# Antibody Fv mutations against a DUF1659 domain-containing protein

Target, a DUF1659 domain-containing protein from Sporomusaceae: MAVSKAVESSKMVLRVQTGLDAAGKAVYKNVSLSGLNPAAADADVYDAATALGGLQKDTVASVLRVDQGHLTNA

Starting Fv, numbered sequentially along each chain: VH: QVQLKQSGPGLVQPSQSLSITCTVSGFSLTSNYDHWVRQSPGKGLEWLGVIFTAGASLYNTPFTSRLSINKDNSKSQVFFKMNSLQSNDTAIYYCARGSANEKFTIQYWGQGTLVTVSA VL: DILLTQSPVILSVSPGERVSFSCRASQSVDSISHWYQQRTNGSPRLLIKYGSQSVSGIPSRFSGSGSGTDFTLSINSVESEDIADYYCQQLYNLPLTFGAGTKLELK

All structures and binding effects described here came from prediction, and none was measured.

1. The H:F52N+H:Y59T+L:L94V mutant was predicted to associate far less readily than the template (the best design so far, here the starting Fv). H: and L: mark the binder's heavy and light chains, and target residues have no prefix. In the template, H:Phe52 in CDR-H2 rested on Ala48, H:Tyr59 shared a backbone hydrogen bond with Gly35, and L:Leu94 in CDR-L3 lay against Leu33 and Leu52. The mutant could not be placed reliably on the target. Lost hydrophobic contact was a plausible cause, but no single mutation could be blamed.

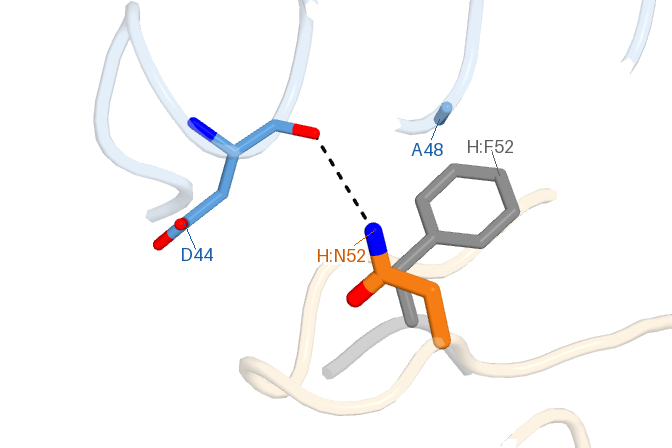
H:F52N beside target Asp44 and Ala48, with the old side chain gray, the new one orange and target residues blue. Each close-up shows one of several predicted models, with close polar atoms joined by dashes; a bond that most other predictions lack is treated as absent in the text.

2. The predicted effect of H:L58M on binding was neutral. H:Leu58 in CDR-H2 touched Leu33, whereas the longer, flexible methionine also reached Met12, Gly35 and Leu36. Elsewhere, H:Tyr33 gained a hydrogen bond to Asp47 and L:Tyr50 settled against Leu55. The extra contacts brought no clear benefit, and the template was kept.

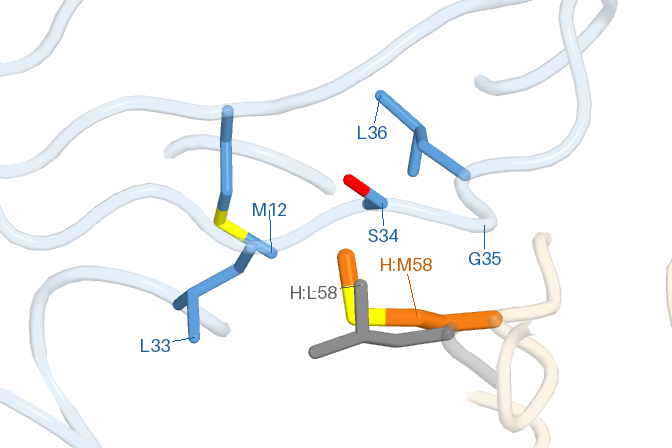
H:L58M beside target Met12 and Leu33 through Leu36.

3. Here H:F52R+H:F104M+L:L94I sharply lowered predicted binding. The original residues covered a nonpolar surface, with H:Phe52 on Ala48, H:Phe104 of CDR-H3 on Ala51, Leu52 and Leu55, and L:Leu94 on Leu33 and Leu52. No dependable model of the complex emerged. A charged arginine probably suited this surface poorly, although its effect was not isolated.

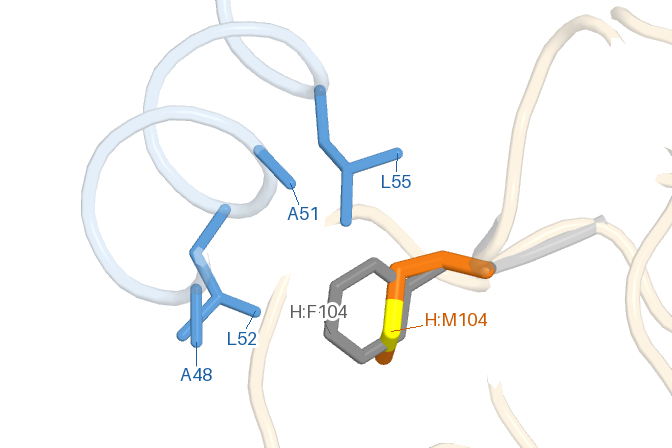
H:F104M overlaid on the template's pose, with target Ala48, Ala51, Leu52 and Leu55.

4. The L:Y50M mutant was expected to associate about as readily as the template and was not kept. Tyrosine and methionine both only grazed Leu55, suggesting that this CDR-L2 position contributed little.

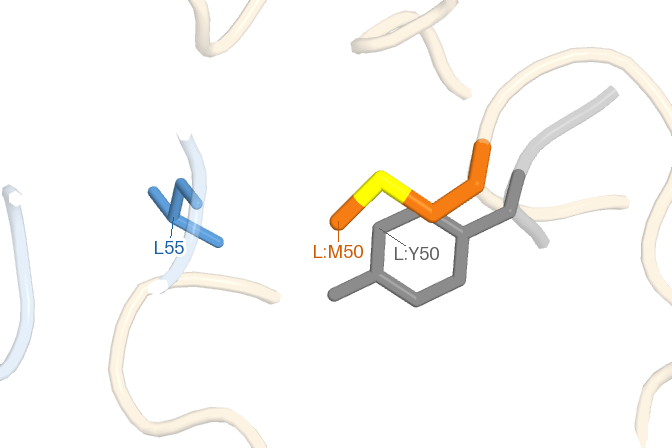
L:Y50M near target Leu55.

5. The computed effect of H:A54T on binding was detrimental. H:Ala54 in CDR-H2 sat against Asp44 and hydrogen-bonded to it through the backbone. Threonine still touched and bonded to Asp44, but L:Tyr92 lost its packing against Gln56. The branched side chain may have been awkward to fit so close to the target helix.

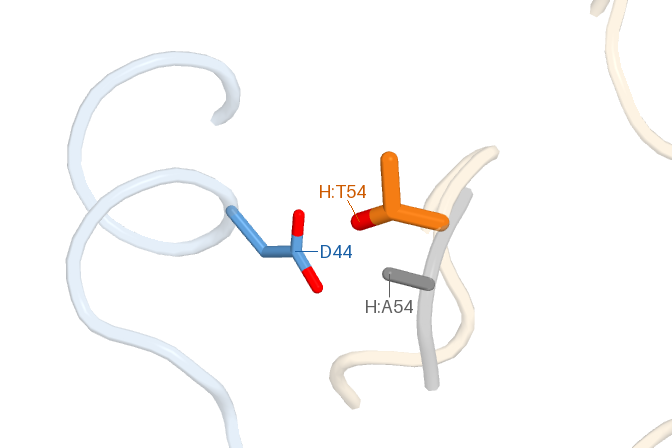
H:A54T beside target Asp44.

6. Here H:L58N lowered predicted binding. Asparagine traded leucine's contact with Leu33 for a hydrogen bond to the Gly35 backbone, and the Fv shifted. H:Tyr33 gained hydrogen bonds to Asp47 and the Ala48 backbone, while packing was lost between H:Ala54 and Asp44 and between L:Leu94 and Leu52. The new polar bonds apparently did not make up for the lost nonpolar contact.

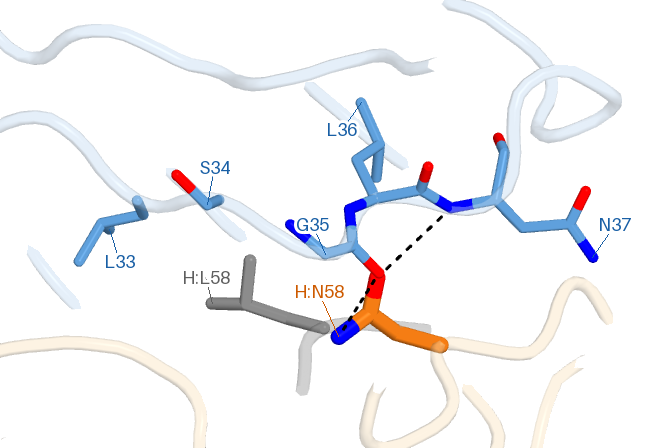
H:L58N beside target Leu33 through Asn37.

7. The H:F52I mutant was modelled as associating less readily than the template. Isoleucine still met Ala48, but H:Ala54 lost both its hydrogen bond and its packing with Asp44. New contacts from H:Leu58 to Met12 and from L:Asp30 to Lys57 did not compensate. Hydrophobicity alone seemed insufficient, and the flat ring of H:Phe52 may have helped seat the loop.

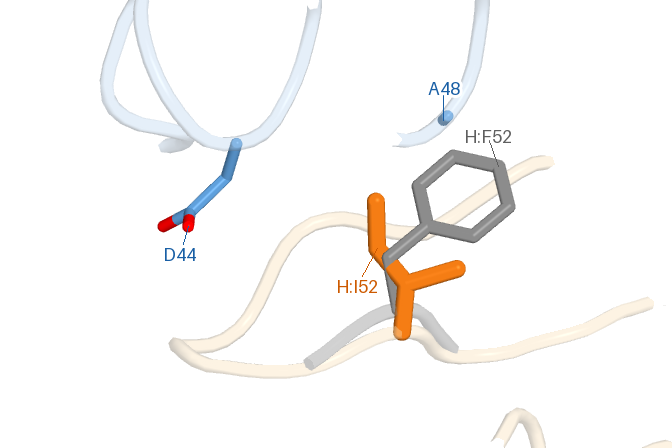
H:F52I beside target Asp44 and Ala48.

8. The effect of H:F52H+H:L58T+L:Y92E on predicted binding was strongly detrimental. More polar residues replaced H:Phe52 on Ala48, H:Leu58 on Leu33 and L:Tyr92, which lay against Gln56 and bonded to it through the backbone. The mutant had no convincing bound arrangement, so its contacts were unknown. The result fitted the losses in mutants 6 and 7, but the share of L:Y92E could not be separated.

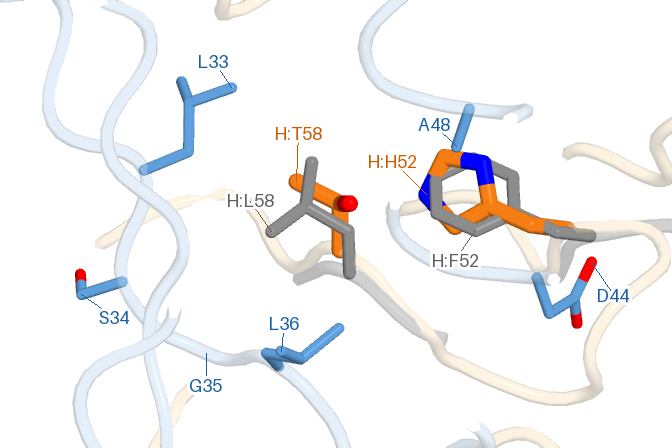
H:F52H and H:L58T overlaid on the template's pose, with target Leu33 through Leu36, Asp44 and Ala48.

9. Here H:S57A raised predicted binding, and the mutant became the template. Alanine in CDR-H2 kept serine's backbone-to-backbone hydrogen bond with Asn37, added another from its backbone and nestled against that residue. H:Gly55 also bonded to Asn37, H:Phe52 reached Leu52 and H:Leu58 reached Met12, although H:Ala54 lost its bond to Asp44. Removing the hydroxyl probably let CDR-H2 fit more closely against the target loop.

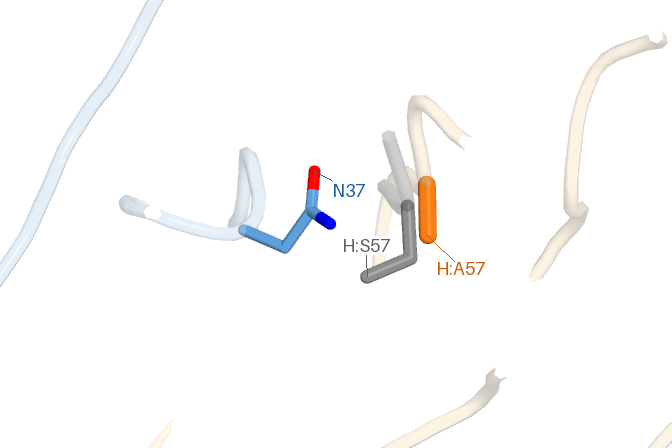
H:S57A beside target Asn37.

10. The H:A54G+H:L58M+L:I32R mutant was predicted to associate more readily than the template and replaced it. Glycine gave up most of alanine's contact with Asp44, while methionine kept Met12, Leu33 and Leu36 and added Gly35. In CDR-L1, L:Ile32 had only brushed Leu55 and Gln56. Arginine hydrogen-bonded to the Leu55 backbone and lay along Leu55 and Lys57, despite the lysine's like charge. H:Phe52 gained contact with Ala51, and H:Gly55 lost its bond to Asn37. H:L58M had been neutral on the earlier template, but the gain could not be assigned to any one mutation.

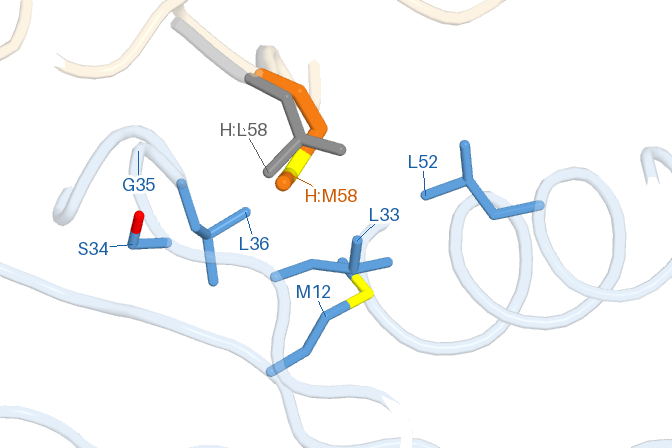
H:L58M beside target Met12, Leu33 through Leu36, and Leu52.

11. The modelled effect of H:Y33P+H:F104R+L:R32S on binding was unfavorable. Proline in CDR-H1 lost the contact H:Tyr33 had made with Ala51. H:Arg104 kept Leu55 but gave up Ala51 and Leu52, lying instead against the positively charged Lys57. L:Ser32 lost arginine's hydrogen bond and only skimmed Leu55. Each mutation reduced coverage of the target helix, so any could have contributed.

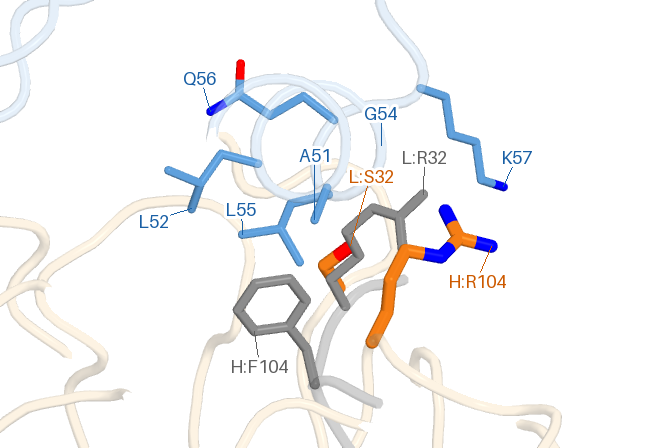
H:F104R and L:R32S beside target Ala51, Leu52 and Gly54 through Lys57.

12. Here L:L91N kept predicted binding steady and was not carried forward. Both side chains at this CDR-L3 position made only marginal contact with Leu55. H:Gly55 regained its bond to Asn37, while H:Phe104 lost contact with Ala51 and L:Leu94 with Leu55, changes that may have offset one another.

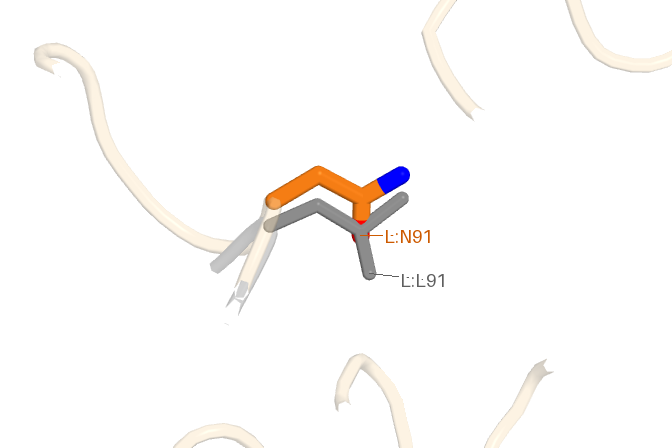
L:L91N, with no target residue close enough to be drawn.

13. The H:N101K mutant was expected to associate about as readily as the template, which stayed unchanged. Neither residue at this CDR-H3 position made lasting contact with the target, so the added charge presumably had little to act on.

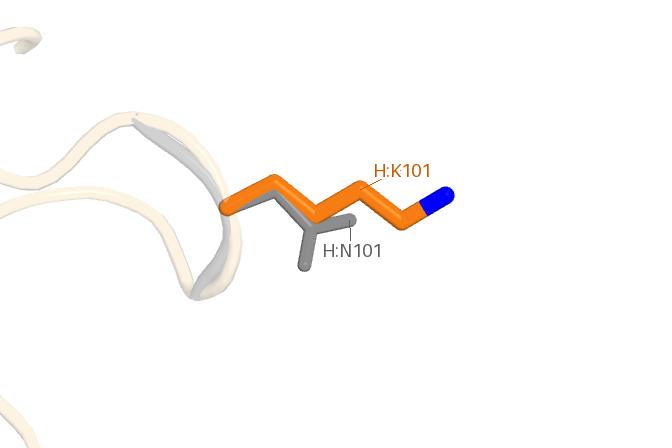
H:N101K, with no target residue near enough to appear.

14. The computed effect of H:G55R on binding was neutral, and glycine was retained. H:Gly55 in CDR-H2 had only light contact with Asn37, whereas arginine hydrogen-bonded to Asn37 and Asp44. These bonds came from its backbone, and no salt bridge to Asp44 appeared, which may explain why the charge did not help.

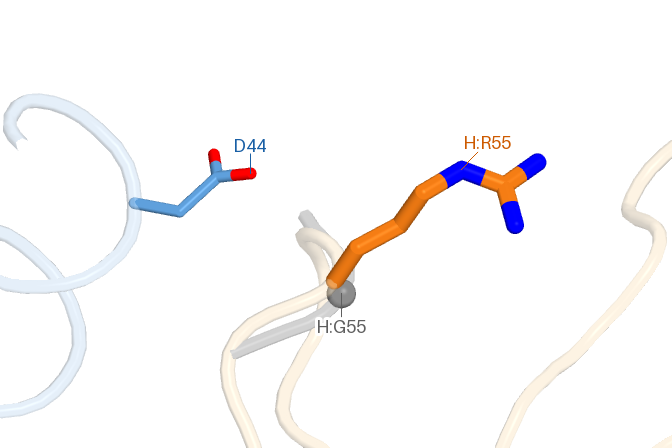
H:G55R near target Asp44.

15. Here H:F52L+H:G54S+L:L91I greatly lowered predicted binding. H:Phe52 had covered Ala48, Ala51 and Leu52, but leucine met Asp44 and Ala48. H:Ser54 bonded to Asp44, which glycine had only grazed, and L:Ile91 brushed Leu52 instead of Leu55. The Fv shifted, bringing H:Met58 onto Val45 and Ala48 and letting H:Tyr33 bond to Asp47, while H:Ala57 lost its hydrogen bonds and packing with Asn37. Losing both the ring and this loop anchor probably mattered, though the mutations were not tested separately.

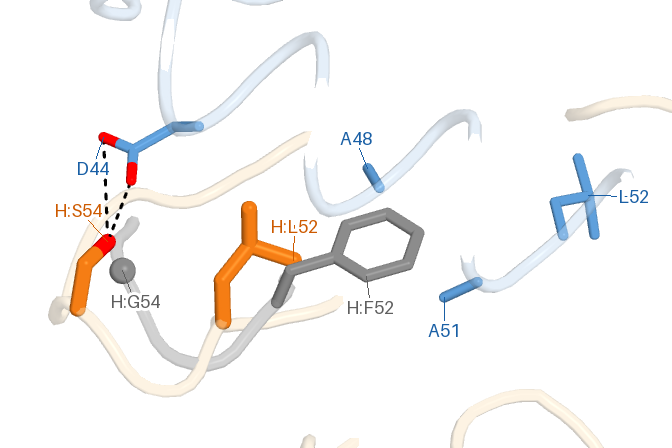
H:F52L and H:G54S beside target Asp44, Ala48, Ala51 and Leu52.

16. The L:N93H mutant was predicted to associate about as readily as the template and was not adopted. Histidine in CDR-L3 preserved asparagine's hydrogen bond to Gln56 and added packing against it. Either polar side chain appeared adequate.

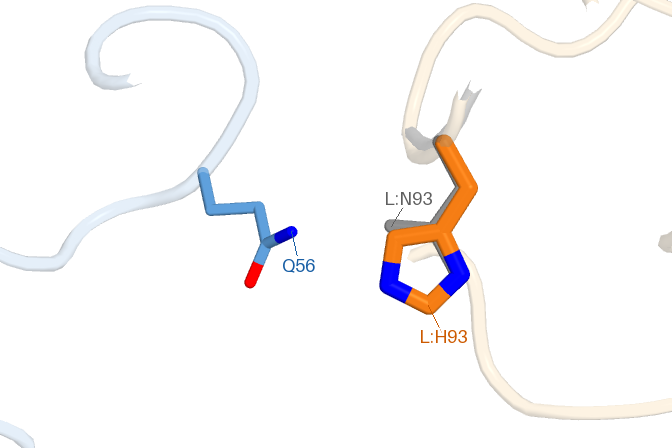
L:N93H beside target Gln56.

The best design overall was mutant 10, carrying H:A54G+H:S57A+H:L58M+L:I32R: VH: QVQLKQSGPGLVQPSQSLSITCTVSGFSLTSNYDHWVRQSPGKGLEWLGVIFTGGAAMYNTPFTSRLSINKDNSKSQVFFKMNSLQSNDTAIYYCARGSANEKFTIQYWGQGTLVTVSA VL: DILLTQSPVILSVSPGERVSFSCRASQSVDSRSHWYQQRTNGSPRLLIKYGSQSVSGIPSRFSGSGSGTDFTLSINSVESEDIADYYCQQLYNLPLTFGAGTKLELK

Its predicted binding was far better than that of the starting Fv, and its interface was modelled with moderate confidence.

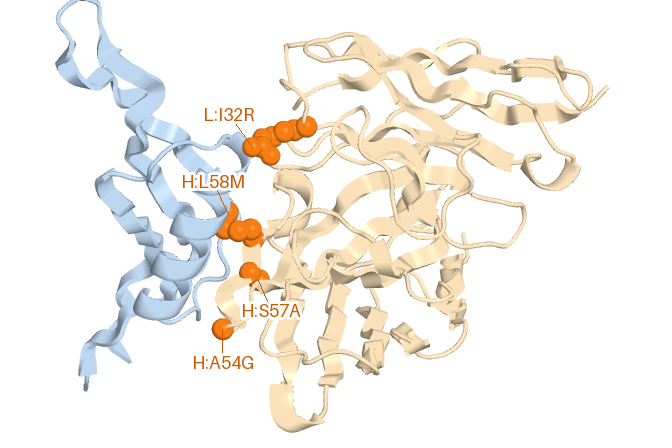
The whole final complex, with the target pale blue, the binder pale orange and side chains that differ from the start as orange spheres.

The predictions favored a binder that covered the target's nonpolar helical surface at Ala48, Ala51, Leu52 and Leu55, using H:Phe52, H:Phe104, H:Tyr33 and L:Leu94. The evidence was strongest for phenylalanine at H:52, since every mutant lacking it fared worse, including a single substitution. The other three were changed only in combinations.

Along Leu33 to Asn37, the predictions favored backbone hydrogen bonds from H:Ala57 and H:Tyr59, with alanine preferred to serine at H:57 and a nonpolar leucine or methionine at H:58. Alanine or glycine suited H:54, next to Asp44. Around Leu55 and Gln56, the best design made hydrogen bonds through L:Arg32, L:Asn93 and the L:Tyr92 backbone, although the arginine's own benefit was not isolated.

The predictions argued against replacing H:Phe52, placing threonine at H:54 or trading nonpolar contacts for polar or charged side chains. Single mutations at L:50, L:91, L:93, H:55 and H:101 left expected binding about the same, even where they added contacts.